# A minibinder against acetate kinase

An aspartate stands out on one strand of this site, with a lysine nearby and the greasy side chains of an isoleucine and a phenylalanine alongside. It belongs to the target, acetate kinase from Gammaproteobacteria.

Target sequence: MKLTTRQKHEMGVKMISGYLGQREINHTVVDKDPNIDIHLPDHNKSIKVICNHSRSPSVKVGKDFEPLEGVLYLVVAPTDKNNLGFTCRGGERDEIEQSLISFMTPGAPKNIDVKSLPGINIDRHVQNR

Starting binder sequence: SEKEELAKEIKKLYYKLSELLDKIDDEKARKKYLKVLKVIKENKDNPKEIIKKLKEMIKELEQ

The two are predicted to dock like this:
Amino acid sequence: MKLTTRQKHEMGVKMISGYLGQREINHTVVDKDPNIDIHLPDHNKSIKVICNHSRSPSVKVGKDFEPLEGVLYLVVAPTDKNNLGFTCRGGERDEIEQSLISFMTPGAPKNIDVKSLPGINIDRHVQNR
Amino acid sequence: SEKEELAKEIKKLYYKLSELLDKIDDEKARKKYLKVLKVIKENKDNPKEIIKKLKEMIKELEQ
């Protein structure tokens, strides 16, 4: 069955929210903000989920994309190859800014170079309860 | 236009590098991707230099 872009994103948010719930991390799924998907009130942080189900080395984010302070960006894809159920690379503002590329025309969409990002341990980024 | 052709070539070389890097250890591949980003960003006003350096990286990986 083929998933729409919206369905893939909802799946990604549910996977991260499920992970946070299993770790007993207080969070709220945010429905009406294009810049974040999950808010972590106990850590004063937010998460933006970016889906890469195709596992492309780069993901388009648009020409005006700027990573925000206080946001953890997670590039996720579902998998049946681990117990977690998904792969996850990512970073905070500076790592995402470093990972941005444009393939050389002014006004071209920016891409995140996914493979330049480390695998992410979400627990390290939410250790301040 | 020449600018568009150079951009297409850079993108082609990036994805060629991606194919080669999928065959090696993830941490070694990540270091190579960081070098690719550095090449592109440091030479943003000289697309021919980007192409030259990406081709050199491809030749090194194909050895």

The binder had 63 residues in three helices. Helix 1 faced the target's P57, F103 and that aspartate, D113, while helix 2 ran past its E97 to I101 stretch and its K115 and S116. All structures here were computed, and each change in binding reflects how a prediction model rated the interface, with nothing measured.

## Helix 2 and the target's S116

The first step combined L to Y at position 34 with I to L at position 50, and scored below the starting design. The binder's L34 had rested on target S116, and its I50 on target M104. The variant could not be placed confidently, so neither mutation could be singled out, and both were dropped.

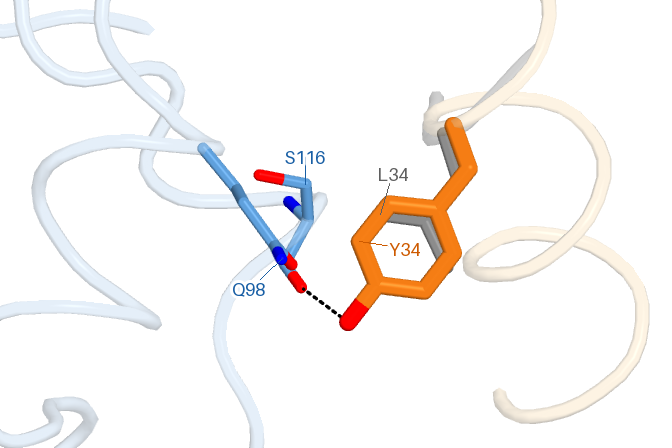
L to Y at position 34 near Q98 and S116, with the old side chain gray, the new one orange and target residues blue. These views use one predicted model apiece and draw its polar contacts as dashes; the discussion ignores those that don't recur across predictions.

R to Y at position 30 was predicted to diminish binding sharply. The arginine had lain against target S116 and hydrogen-bonded to its backbone. No reliable pose emerged for the tyrosine, whose rigid ring may have been a poor substitute for a long, flexible donor. The arginine stayed.

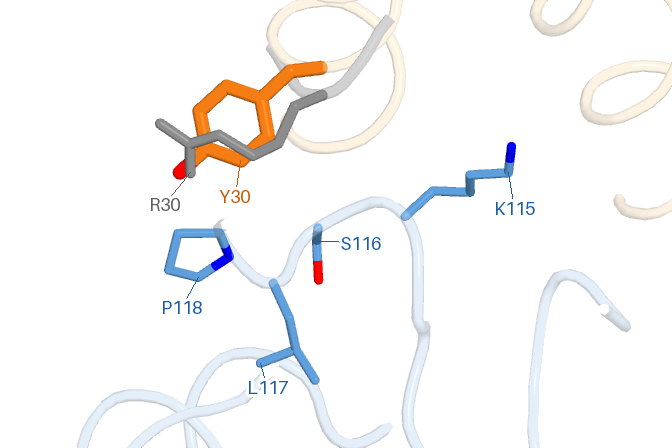
R to Y at position 30, beside target K115, S116, L117 and P118.

## The patch around F103 and M104

K to E at position 44, in a binder loop, left predicted affinity about the same. The lysine had only grazed target M104, whereas the glutamate packed against it. Charge seemed to matter little here, and the mutation was not kept.

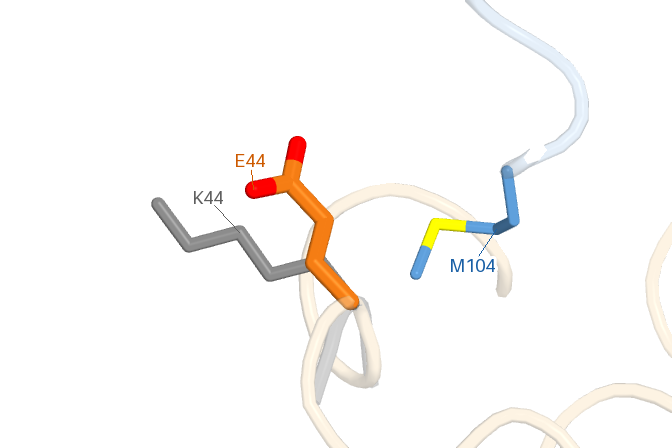
K to E at position 44, next to target M104.

With I to M at position 40, the modelled interaction got stronger. The isoleucine on helix 2 had scarcely reached target S102 and M104, but methionine settled against I101 and F103. Its longer, unbranched chain probably reached this hydrophobic surface more easily. Although the binder's K41 lost a hydrogen bond to the backbone of target L100, this became the current lead.

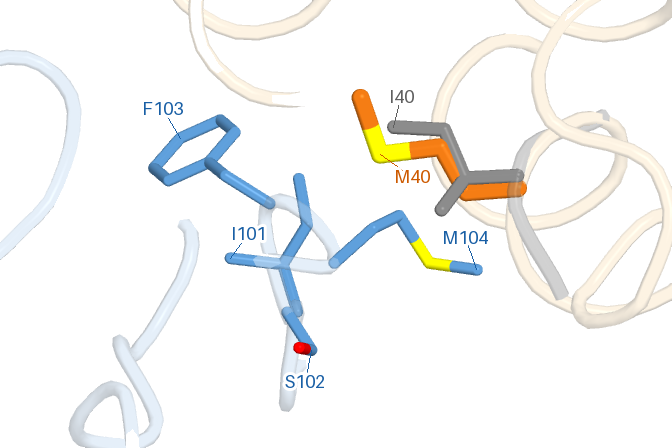
I to M at position 40, with target I101, S102, F103 and M104.

## Around D113, K115 and P57

The next step paired L to T at position 21 with L to N at position 37, and was expected to enhance affinity. On helix 1, L21 had made no lasting contact, while threonine hydrogen-bonded to target K115. On helix 2, L37 had packed on target S99, I101 and D113, while asparagine hydrogen-bonded to D113 and the S99 backbone. Polar side chains plausibly suited these polar partners, though the credit could not be divided. Both mutations entered the current lead.

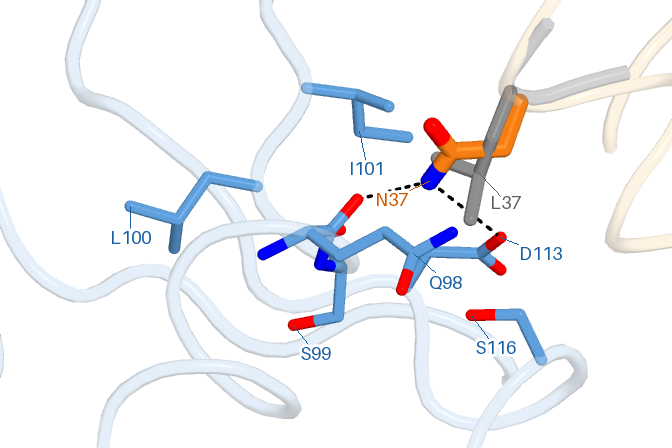
L to N at position 37, among target Q98, S99, L100, I101, D113 and S116.

S to M at position 18, together with R to A at position 30, scored far below the current lead. The serine had sat against target P57, and the arginine by then covered S116, L117 and P118. The model found no convincing pose. Crowding at one position or lost reach at the other could have been responsible, and neither was kept.

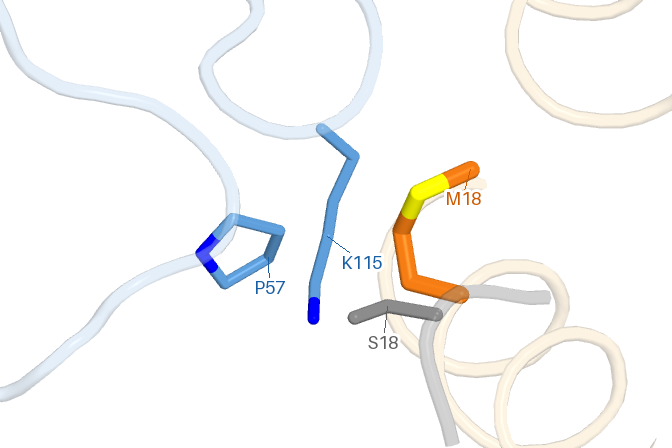
S to M at position 18, near target P57 and K115.

D to E at position 26 made no appreciable difference to predicted binding. The aspartate on helix 2 had lacked a steady partner, and the longer glutamate formed a salt bridge with target R89. Exposed ion pairs often gain little over contact with water, which may explain the result. The current lead stood.

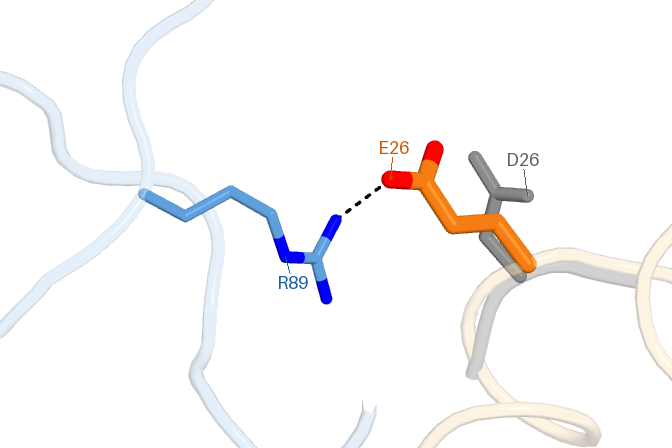
D to E at position 26, facing target R89.

S to F at position 18 and K to I at position 44 made the modelled interaction much weaker. Phenylalanine touched target K115 as well as P57, but the binder's T21 and D22 lost their bonds to K115, and its N37 lost its bond to D113. Isoleucine also gave up the lysine's contact with target M104. The ring may have disturbed the polar network, though it was not tested alone. Both mutations were discarded.

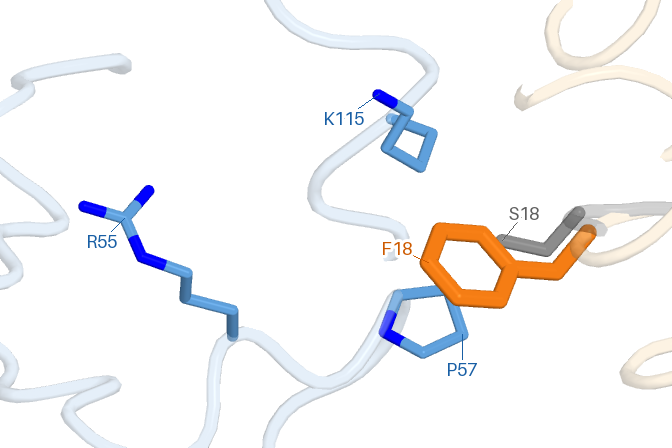
S to F at position 18, with target R55, P57 and K115.

Y to Q at position 33 was predicted to boost binding. The tyrosine on helix 2 had leaned on target K115 and S116. Glutamine retained those contacts and added packing and a hydrogen bond with D113, while the binder's S18 gained a hydrogen bond to K115. A slimmer side chain may have let this region fit together better, despite some lost contacts elsewhere. This became the current lead.

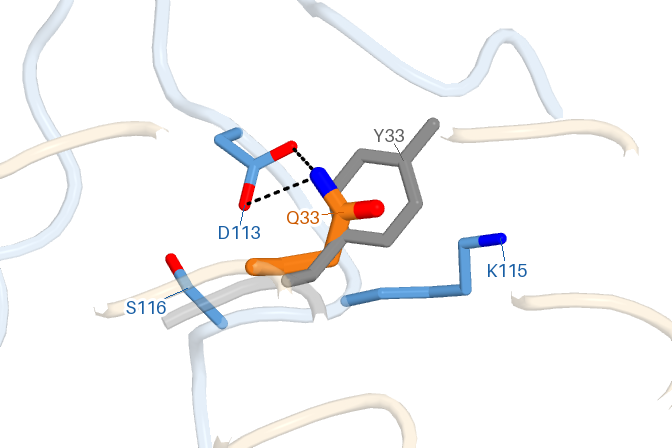
Y to Q at position 33, against target D113, K115 and S116.

T to L at position 21 restored the starting residue and scored about level with the current lead. Packing on target K115 replaced the hydrogen bond to it, and the binder's S18 also lost its bonds to that lysine. This tolerance hinted that N37 had mattered more in the earlier pair, although the background had since changed. Threonine was retained.

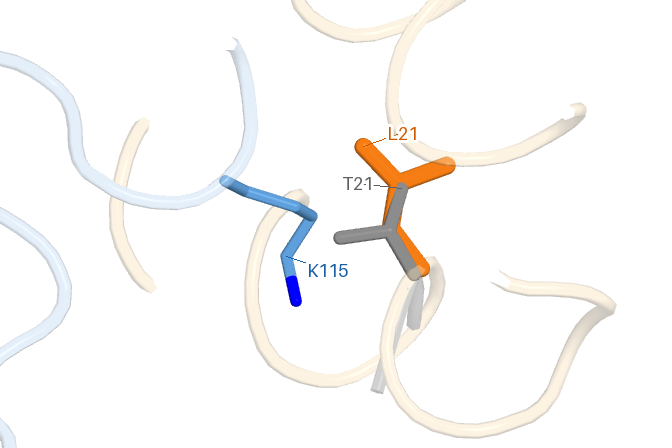
T to L at position 21, beside target K115.

L to M at position 34 was expected to reduce affinity. Both side chains packed on target S116, and the binder's S18 lost a hydrogen bond to K115 while its N37 gained one to D113. These contacts did not clearly explain the decline. Leucine stayed.

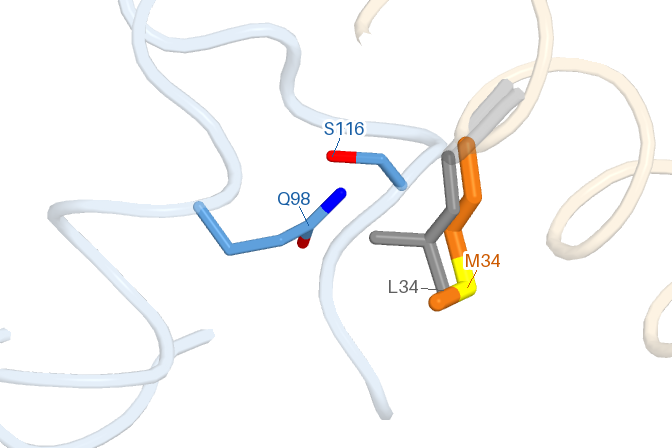
L to M at position 34, near target Q98 and S116.

## The face from P57 to K115

Y to I at position 14 was predicted to diminish binding greatly. The tyrosine on helix 1 had packed on target S58, I101, F103 and D113, and hydrogen-bonded to both D113 and the P57 backbone. Isoleucine, which yielded no dependable pose, has neither the broad ring nor the hydroxyl for that double role. The mutation was rejected.

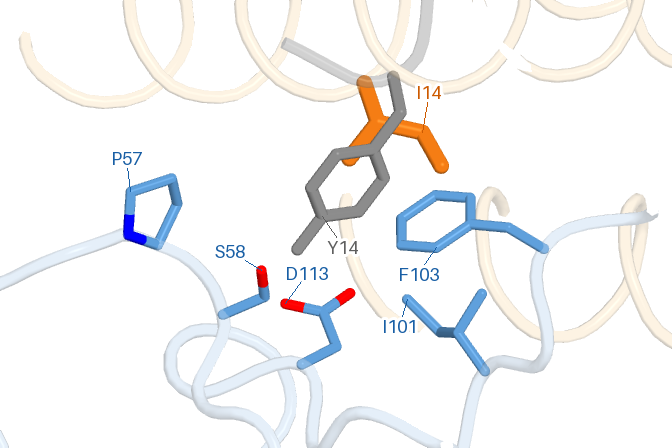
Y to I at position 14, among target P57, S58, I101, F103 and D113.

S to W at position 18 also scored far below the current lead. Tryptophan packed on target P57 and K115 and preserved the backbone hydrogen bond to K115, but the serine's side-chain bond disappeared, as did the bond from binder Y15 to target S58. Made alone, this mutation supported the inference that position 18 had little room for bulk. Serine remained.

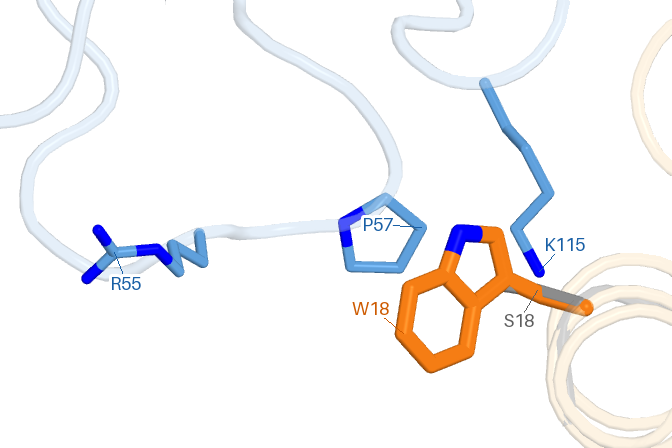
S to W at position 18, with target R55, P57 and K115.

After Q to M at position 33, the modelled interaction was essentially unchanged. Methionine packed on target D113, K115 and S116 as glutamine had, without the hydrogen bond to D113. Glutamine's advantage over tyrosine therefore probably owed more to its slender shape than to that bond. The current lead kept glutamine.

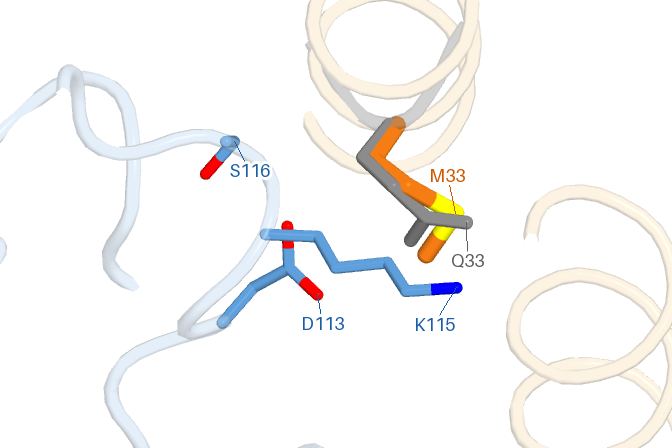
Q to M at position 33, against target D113, K115 and S116.

## Helix 3

K to L at position 53 had no clear effect on predicted affinity. Neither residue made steady contact with the target, so the binder's surface had changed away from the interface. The mutation was not carried forward.

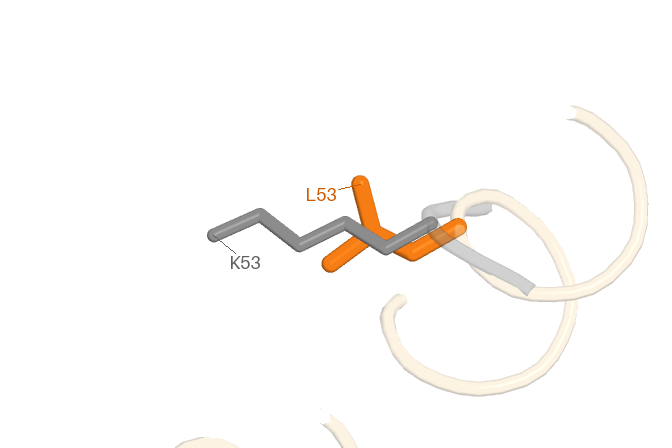
K to L at position 53, with no target residue close enough to be drawn.

## The neighbours of K115 and D113

T to N at position 21 with Q to R at position 33 was expected to reduce affinity. Asparagine lost the threonine's hydrogen bond to target K115. Arginine gave up the glutamine's contacts with D113 and brought a positive charge close to K115, which also lost its bonds to binder S18. Repulsion was a plausible cause, though the two mutations were not separated. Neither was adopted.

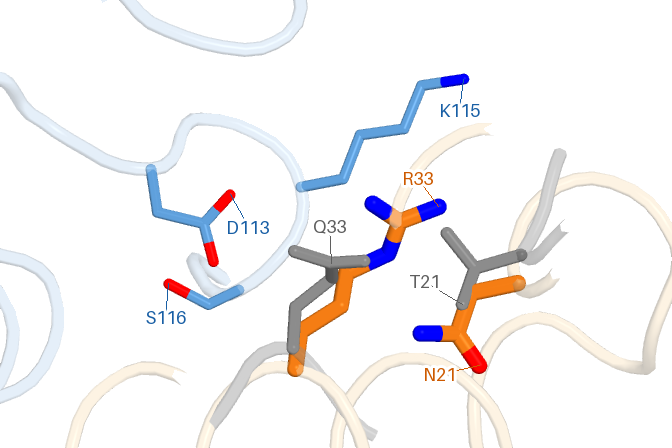
Q to R at position 33 and T to N at position 21, near target D113, K115 and S116.

Y to M at position 14 with M to I at position 40 made the modelled interaction far weaker, and no trustworthy pose was found. The pair removed the tyrosine's ring and hydroxyl, along with the methionine that had packed on target I101 and F103. Earlier steps had favored each outgoing residue over isoleucine, so both losses may have contributed. The current lead was unchanged.

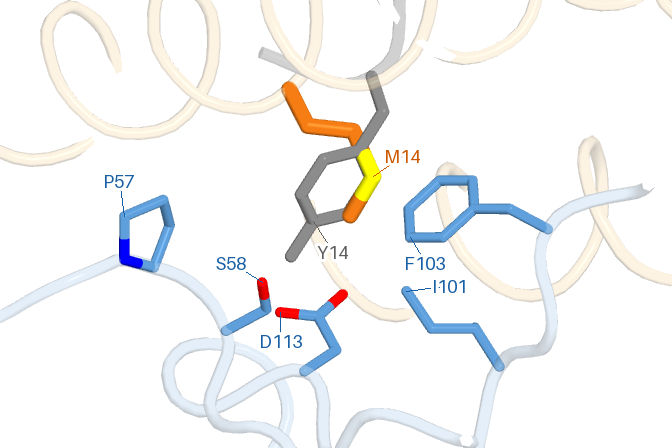
Y to M at position 14, among target P57, S58, I101, F103 and D113.

## What the target wants from a binder

The best design carried four mutations: L to T at position 21, Y to Q at position 33, L to N at position 37 and I to M at position 40. It scored far above the start, with a confidently predicted interface.

Final binder sequence: SEKEELAKEIKKLYYKLSELTDKIDDEKARKKQLKVNKVMKENKDNPKEIIKKLKEMIKELEQ

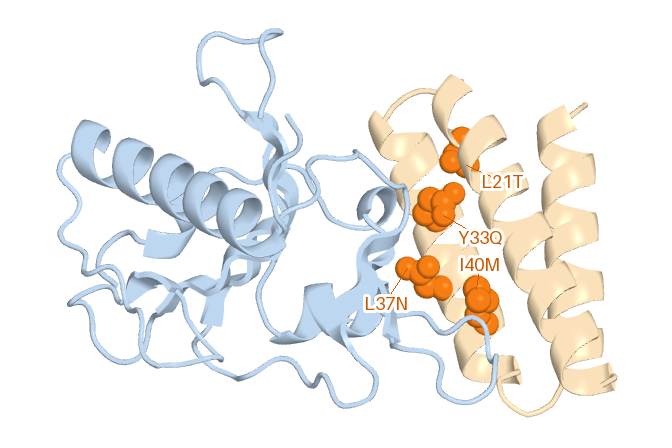
The final complex, with the target pale blue, the binder pale orange and the side chains that differ from the start as orange spheres.

The predictions favored tyrosine at binder position 14, linking target D113 to the P57 backbone, and methionine at 40, reaching I101 and F103. They favored a small serine at 18 and a slender, uncharged glutamine or methionine at 33, both beside target K115. Arginine at 30 and leucine at 34 suited the surface around S116. Asparagine at 37, introduced only in a pair, finished with hydrogen bonds to target S116 and the Q98 backbone. Position 21 accepted threonine or leucine, and the single mutations at 26, 44 and 53 mattered little.

The predictions argued against bulk at 18, aliphatic residues at 14, replacing R30 or L34 and, less certainly, a positive charge at 33 next to the target's K115.